Side-chain recognition between a minibinder and a pseudouridylate synthase

The target was a pseudouridylate synthase from Prevotellaceae, or possibly one domain of it. Enzymes of this family convert uridine in RNA to pseudouridine.

Target sequence: MIDLNDIDIHELLPQQEPFVMVDKLTHFDEKKTCTRFTVRQDNLFVEAGRLDACALAENIAQTCAARLGYVNKYILKRAIQVGFIGAIRGMRVFDTPKVGDVLDTSIEVVEQIMDLTLVNAIVKMGEKTLATAEMKIALAEEVMQ

Starting sequence of the 92-residue minibinder: NEELLRKREGYEQAKERVKQALRIVLDEDEFEEVDEEVDELFKLIPEEDEGIQFILVVAVMKEAVSIVINDEEISIEEFMEIAREKLAELKQ

Here is the predicted structure of the unmutated complex.
Amino acid sequence: MIDLNDIDIHELLPQQEPFVMVDKLTHFDEKKTCTRFTVRQDNLFVEAGRLDACALAENIAQTCAARLGYVNKYILKRAIQVGFIGAIRGMRVFDTPKVGDVLDTSIEVVEQIMDLTLVNAIVKMGEKTLATAEMKIALAEEVMQ
Amino acid sequence: NEELLRKREGYEQAKERVKQALRIVLDEDEFEEVDEEVDELFKLIPEEDEGIQFILVVAVMKEAVSIVINDEEISIEEFMEIAREKLAELKQ
């Protein structure tokens, strides 16, 4: 059994610092993936001590990328592959976090048809919902083969 | 030599982030054109200038997410004009 606490998130992502927007994979199962992220002062999307709303979209996208990385590395036993994050739909932002806040993000697979996966995403800070979205994930052509 | 490799890797990462921002707002059949347009845009950006790269990534991502949140539509041509205008500002 893989202990999620032993996973270095950077091994799951195609992104590298300073663009990384997730710190840790906190849950994985057939339909659901969760991550945790602490907002830091030096983050590219922080201005005046506050994380911009667009970074919540990036945090969701990288949670999707972390799921794909986990599947590739631990289930399919192959190299991390480039994935495409397609269109976001129905994104709503209710509040934005400050430096020091901890984000818990979850995505849940709604539908999967061939190389396209539709997920519902929720970004939370404690019990407070910061953002919700629907996101389509498309894999790179080589991954499908 | 090692610093040059790191700078090049960072430049390619920034380019990929801009491509992803466009994919957020565009249809899948436009993704190849996105790759071409962003490749051309990045030829105008020095590989060693991380500041321009980072600010451009943030600006483009803000624009893309704003479009989604406001339920707007944009063509690739319109989006690329916004990106070029921002780049021109950063070079001033």

The site on the target comprised a loop from Pro14 to Phe19, loop residues from Leu44 to Asp52, a helical surface including Cys54 and Glu58, and the strand from Phe84 to Ile88, with Met91 just beyond. The binder met it with its first and third helices.

All structures and binding outcomes here were predicted, and none were measured. Below, residues belong to the binder unless assigned to the target.

1. The first step combined Glu28→Lys + Met61→Glu + Lys62→Arg. Glu28 had been peripheral, Met61 had rested against target Phe45, Cys54, Ala57 and Glu58, and Lys62 had formed a salt bridge with target Glu47. For this variant, the predicted strength of binding shrank sharply, and the starting design was kept. No reliable pose emerged, plausibly because a carboxylate was ill suited to a largely nonpolar patch beside target Glu58.

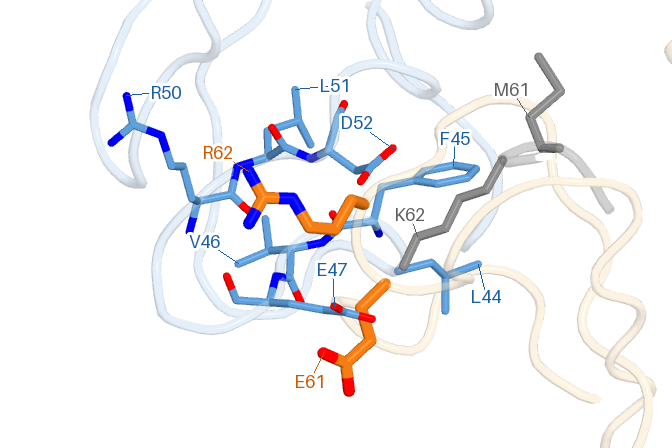
Met61→Glu + Lys62→Arg overlaid on the earlier pose near target Phe45, Glu47 and Asp52, with old side chains gray, new ones orange and target residues blue. Only one of the repeated predictions is pictured each time, with dashes for its possible hydrogen bonds; the discussion ignores those that don't recur across predictions.

2. In Ala14→Lys + Gln20→Leu + Ile69→Asp, Gln20 had hydrogen-bonded to the backbone of target Ile85, while Ala14 had grazed target Phe19, and Ile69 target Met91 and Val93. With these replacements, the modelled complex seemed far more loosely bound, and they were dropped. The binder could not be placed with confidence. Losing a polar group and setting charges beside nonpolar residues may both have contributed.

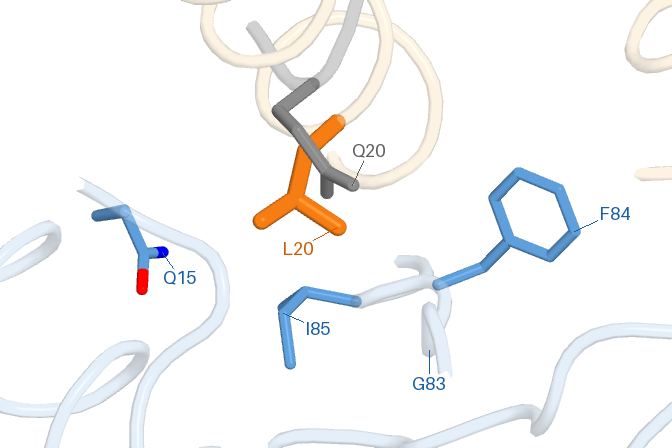
Gln20→Leu overlaid on the earlier pose near target Phe84 and Ile85.

3. Next came Gln20→Glu + Phe54→Tyr. Gln20 had bonded to the target strand, and Phe54 had lain against target Pro18, Phe19 and Leu44. The pair was predicted to be beneficial for binding and was carried forward. Tyr54 kept the same partners and Val65 reached target Ala57, but Glu20 sat near the like-charged target Glu58, and Ile24 lost its backbone hydrogen bond to target Ile88. These contacts did not readily explain the gain.

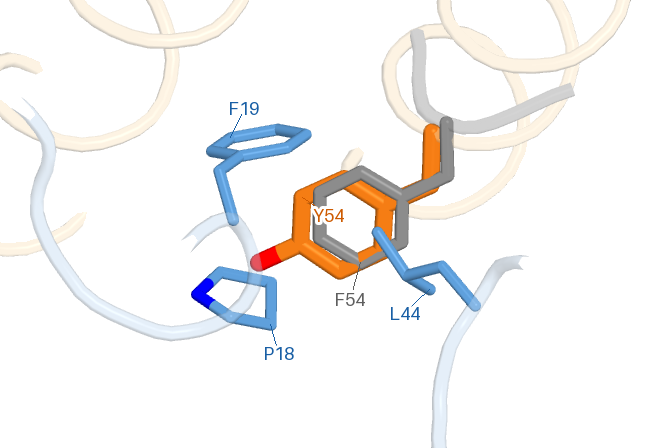
Phe54→Tyr with target Pro18, Phe19 and Leu44.

4. In Gln13→Ile + Ala21→Leu + Ile55→Ala, only Gln13 had made steady contact, including hydrogen bonds to the backbone of target Pro14 and Gln16. This variant was expected to bind better and became the best design so far. Ile13 lay against target Pro14 and Gln15, and Leu21 brushed the target strand. Arg17 left target Gln15 and Phe19 for target Ile85 and a salt bridge with target Glu58, from which Glu20 withdrew. The improved charge pairing probably helped, though no replacement was isolated.

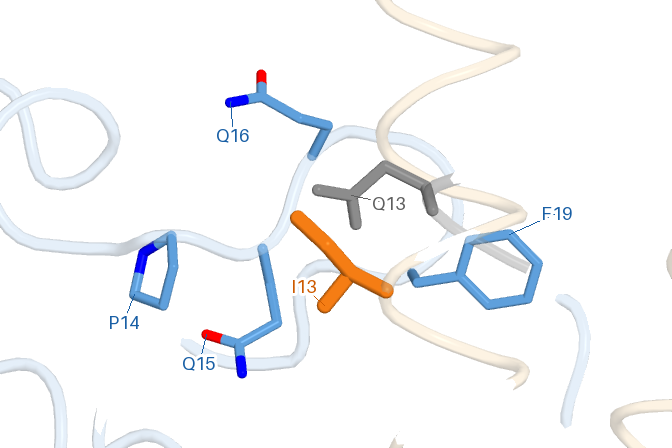
Gln13→Ile with target Pro14, Gln15, Gln16 and Phe19.

5. Ile13→Gln + Lys62→Arg altered the contact with target Pro14 and Gln15 and the bridge to target Glu47. The computed strength of binding fell steeply, and neither was kept. Arg62 bridged to both target Glu47 and Asp52, but the pose shifted, and Arg17 and Glu20 lost their hold on the target strand. Glutamine, bonding again to the target loop, may have favored this displaced arrangement.

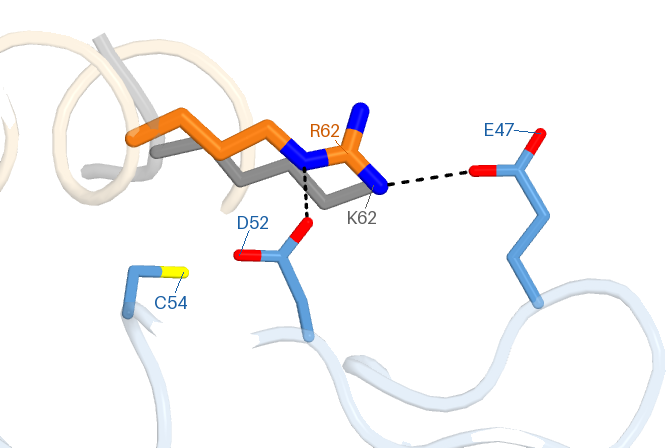
Lys62→Arg with target Glu47, Asp52 and Cys54.

6. Before Glu20→Thr + Ile24→Phe + Lys62→Met, Glu20 had engaged target Phe84 and the Ile85 backbone, Ile24 had covered target Ile85, Ala87 and Ile88, and Lys62 had paired with target Glu47. The predicted complex seemed much looser, and the set was discarded. No dependable arrangement was found. Methionine could not form a salt bridge, and the phenyl ring may have crowded the strand.

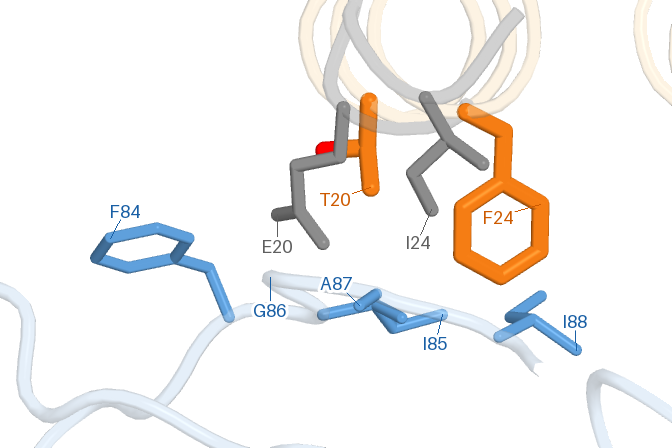
Ile24→Phe + Glu20→Thr overlaid on the earlier pose along target Phe84 to Ile88.

7. In Gly10→Ala + Leu26→Val + Ile82→Lys, Gly10 had skimmed target Gln16 and Phe19, and the others had lacked steady target contacts. The combination was predicted to be strongly detrimental to binding and was set aside. None of the new residues held the target, and contacts from Ala14, Arg17 and Ile24 were lost. The replacements away from the interface may have disturbed the binder's own packing.

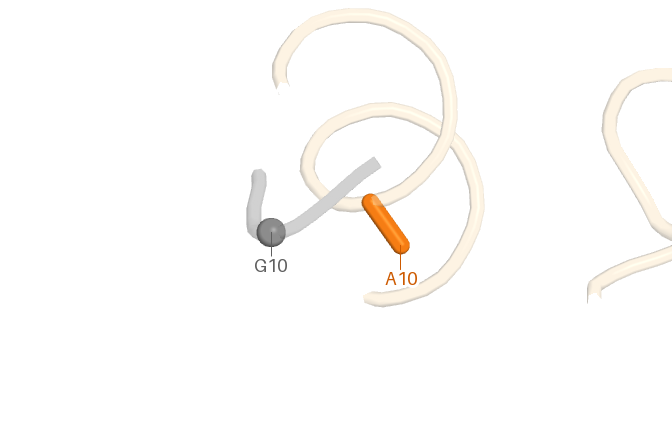
Gly10→Ala, with the old binder overlaid on the new pose and no target residue near enough to draw.

8. The next step made Gly10→Ala + Tyr11→Met + Ile24→Val + Val68→Ile. Gly10 and Tyr11 had lightly met target Phe19, while Ile24 and Val68 had both rested on target Ile88. The variant was predicted to bind better, and all four were retained. Ala10 met target Gln16, Ile68 kept target Ile88, Val24 only grazed the strand, and Met11 made no steady contact. Target Phe19 exchanged Tyr54 and Val57 for Arg17 and Met61, suggesting a gain from broader repacking.

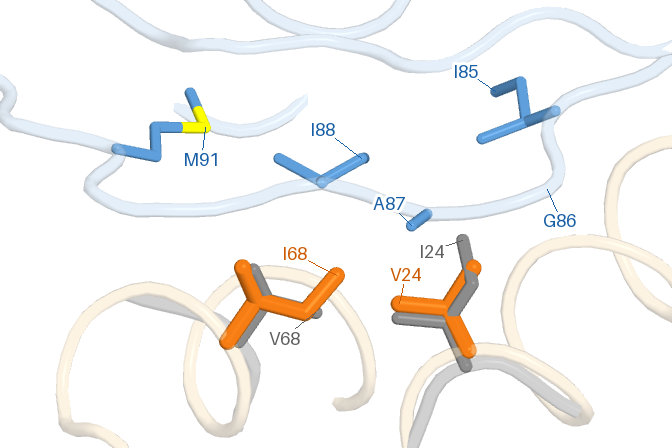
Ile24→Val + Val68→Ile with target Ile85 to Ile88 and Met91.

9. In Met61→His + Ile69→Leu, Met61 had touched target Phe19, Phe45 and Glu58, and Ile69 target Met91. The predicted strength of binding persisted at about the same level, so the best design so far stood. His61 lay against target Phe45 and Cys54, and Leu69 spanned target Met91 to Val93. Contacts gained and lost apparently balanced.

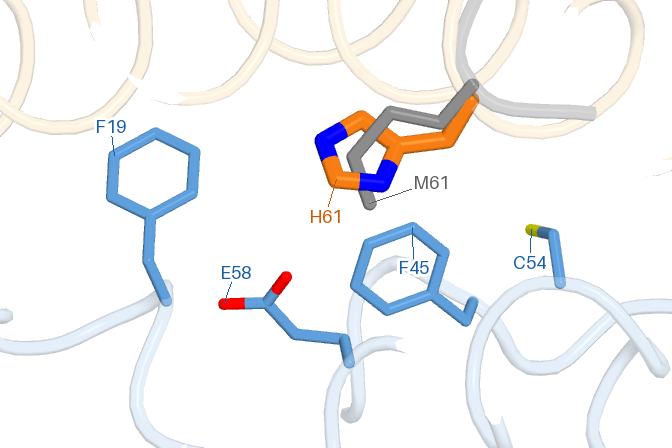
Met61→His with target Phe19, Phe45, Cys54 and Glu58.

10. Ala14→Thr + Val24→Ile + Ile69→Asn changed residues facing the target's Phe19, strand and Met91, respectively. The modelled complex seemed far less tightly bound, and none was adopted. Thr14 kept target Phe19 and Ile24 met target Gly86, but Asn69 made only slight contact, and Arg17 and Glu20 lost interactions with target Ile85. Polarity at position 69 or branching at position 14 could have been responsible.

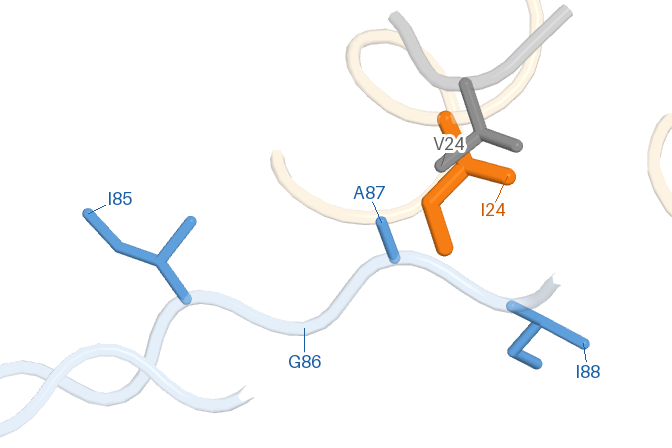
Val24→Ile with target Ile85 to Ile88.

11. In Glu9→Val + Leu21→Met + Lys62→Arg, Glu9 had brushed target Gln16, Leu21 had skimmed the strand, and Lys62 had bridged to target Glu47. The set was predicted to be roughly neutral for binding and was not carried forward. Met21 reached target Ile88, and Arg62 paired with target Glu47 and Asp52. Arginine thus appeared acceptable, pointing to Gln13 as the likelier liability in step 5.

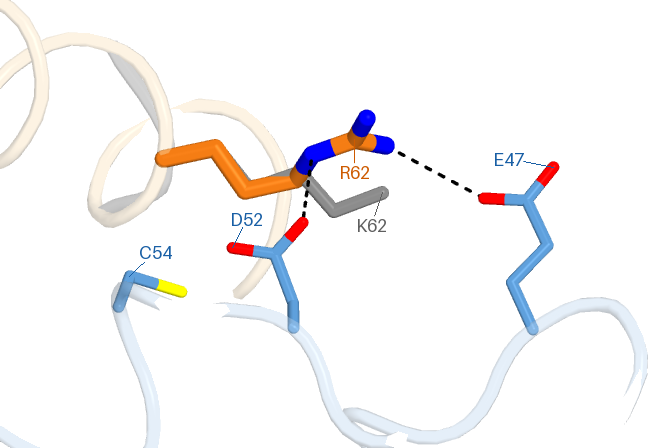
Lys62→Arg beside target Glu47, Asp52 and Cys54.

12. Before Glu20→Gln + Val24→Ile, Glu20 had held target Phe84 and the Ile85 backbone, and Val24 had just reached the strand. The variant was expected to bind about the same and was left aside. Gln20 reproduced both interactions, and Ile24 covered target Ile85 to Ile88. Hydrogen bonding at position 20 seemed to matter more than charge.

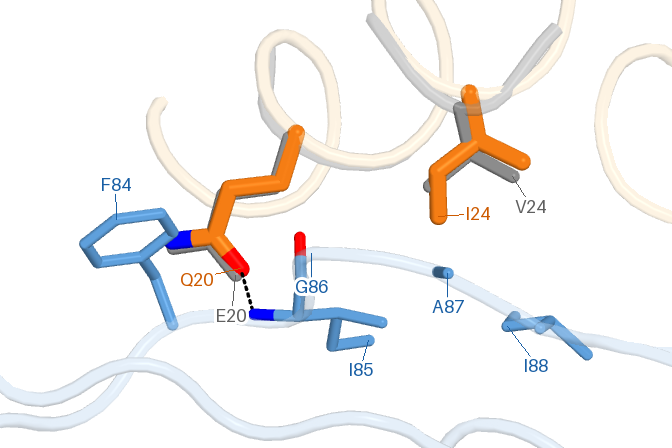
Val24→Ile + Glu20→Gln with target Phe84 to Ile88.

13. In Ala14→Val + Val57→Ser + Lys62→Asp + Ile69→Val, the first two positions had adjoined target Phe19, Lys62 target Glu47 and Asp52, and Ile69 target Met91. The computed strength of binding shrank greatly, and the variant was dropped. Its placement was uncertain. Repulsion between Asp62 and the target's two carboxylates was a likely contributor.

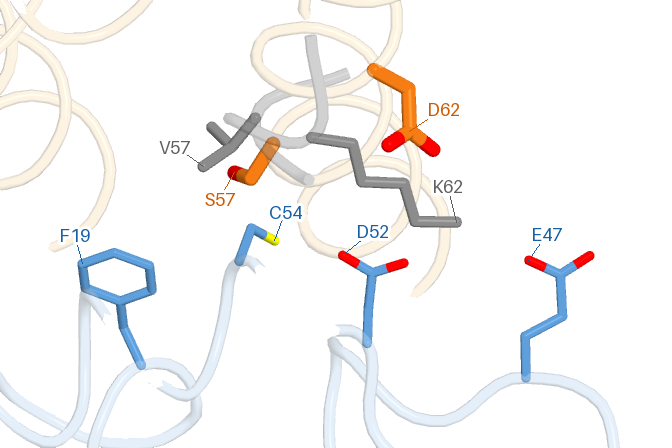
Lys62→Asp + Val57→Ser overlaid on the earlier pose near target Phe19, Glu47 and Asp52.

14. In Val24→Ile + Phe31→Tyr + Val60→Met + Asp71→Glu, only Val24 had touched the target, lightly along the strand. The predicted complex seemed about as tightly bound, leaving the best design so far unchanged. Ile24 made fuller contact with the strand, while the others stayed off the interface. This again suggested that isoleucine alone had not caused the loss in step 10.

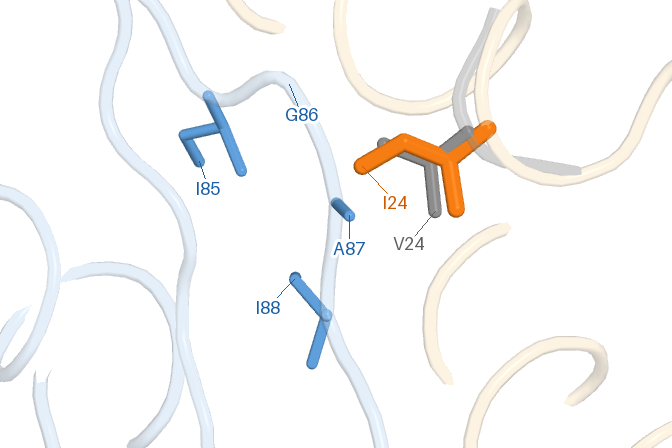
Val24→Ile beside target Ile85, Gly86, Ala87 and Ile88.

15. Arg17→Lys + Glu20→Ser + Leu21→Val + Lys62→Ala replaced the salt-bridge partners of target Glu58 and Glu47, along with two residues facing the strand. It was predicted to be highly detrimental to binding and was rejected. Lys17 kept its bridge but not the contacts with target Phe19 and Ile85, Ser20 lacked the backbone hydrogen bond, and Ala62 formed no bridge. The smaller side chains probably could not span the interface.

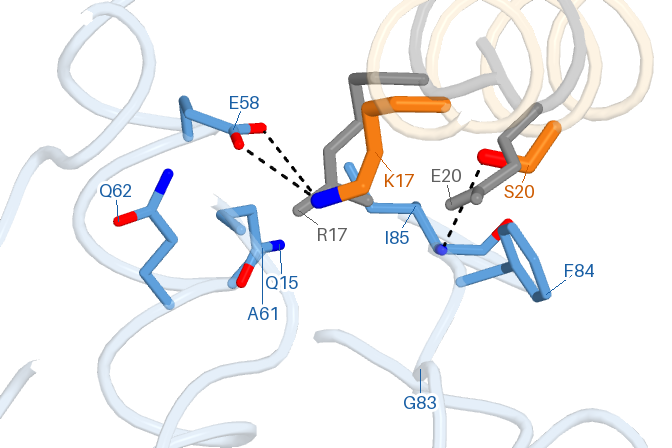
Arg17→Lys + Glu20→Ser with target Glu58, Phe84 and Ile85.

16. In Arg17→Ser + Lys62→Tyr + Ile68→Met + Ile69→Trp, the basic residues had supplied the salt bridges, and the isoleucines had rested on target Ile88 and Met91. The variant was expected to bind far worse and was not kept. No trustworthy pose resulted, perhaps because both positive charges were gone, although tryptophan's bulk may also have interfered.

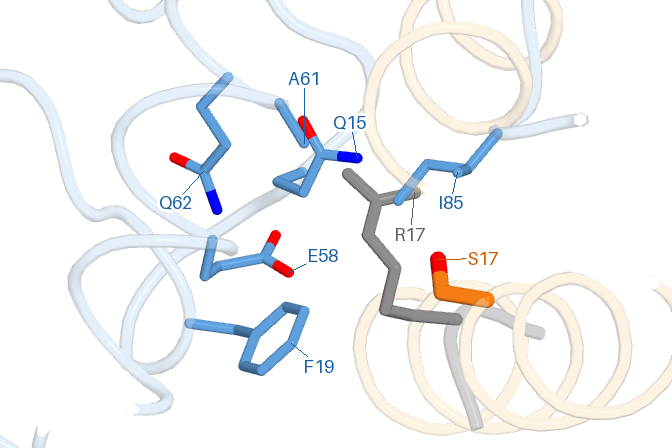
Arg17→Ser overlaid on the earlier pose near target Phe19, Glu58 and Ile85.

The best design overall arose in step 8 and also carried the replacements of steps 3 and 4. It was predicted to bind far better than the starting design, through a confidently modelled interface.

Final sequence: NEELLRKREAMEIAKERVKELLRVVLDEDEFEEVDEEVDELFKLIPEEDEGIQYALVVAVMKEAVSIIINDEEISIEEFMEIAREKLAELKQ

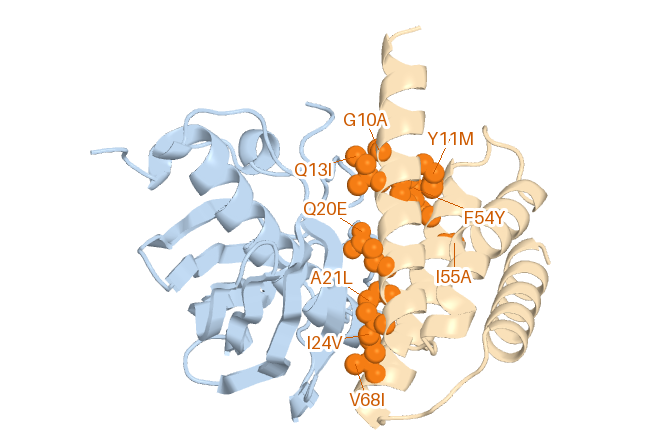
The final complex, with the target pale blue, the binder pale orange and side chains differing from the start as orange spheres.

The predictions favored two positive anchors: Arg17, which paired with target Glu58 while touching target Phe19 and Ile85, and lysine or arginine at position 62, beside target Glu47 and Asp52. On the first helix they also favored Ile13 and Ala14 against the target loop, and glutamate or glutamine at position 20 to reach the backbone of target Ile85. Either valine or isoleucine served at position 24. On the third helix they favored a largely nonpolar face, with Tyr54, Val58 and Met61 around target Leu44 and Phe45, and Val65, Ile68 and Ile69 toward target Ile88 and Met91. His61 and Leu69 were tolerated together.

The features to avoid, each inferred from combined replacements, were an acid at position 61, loss of the positive charge at 62, short side chains at 17 and 20, an aromatic ring at 24, and polar residues at 13 or 69.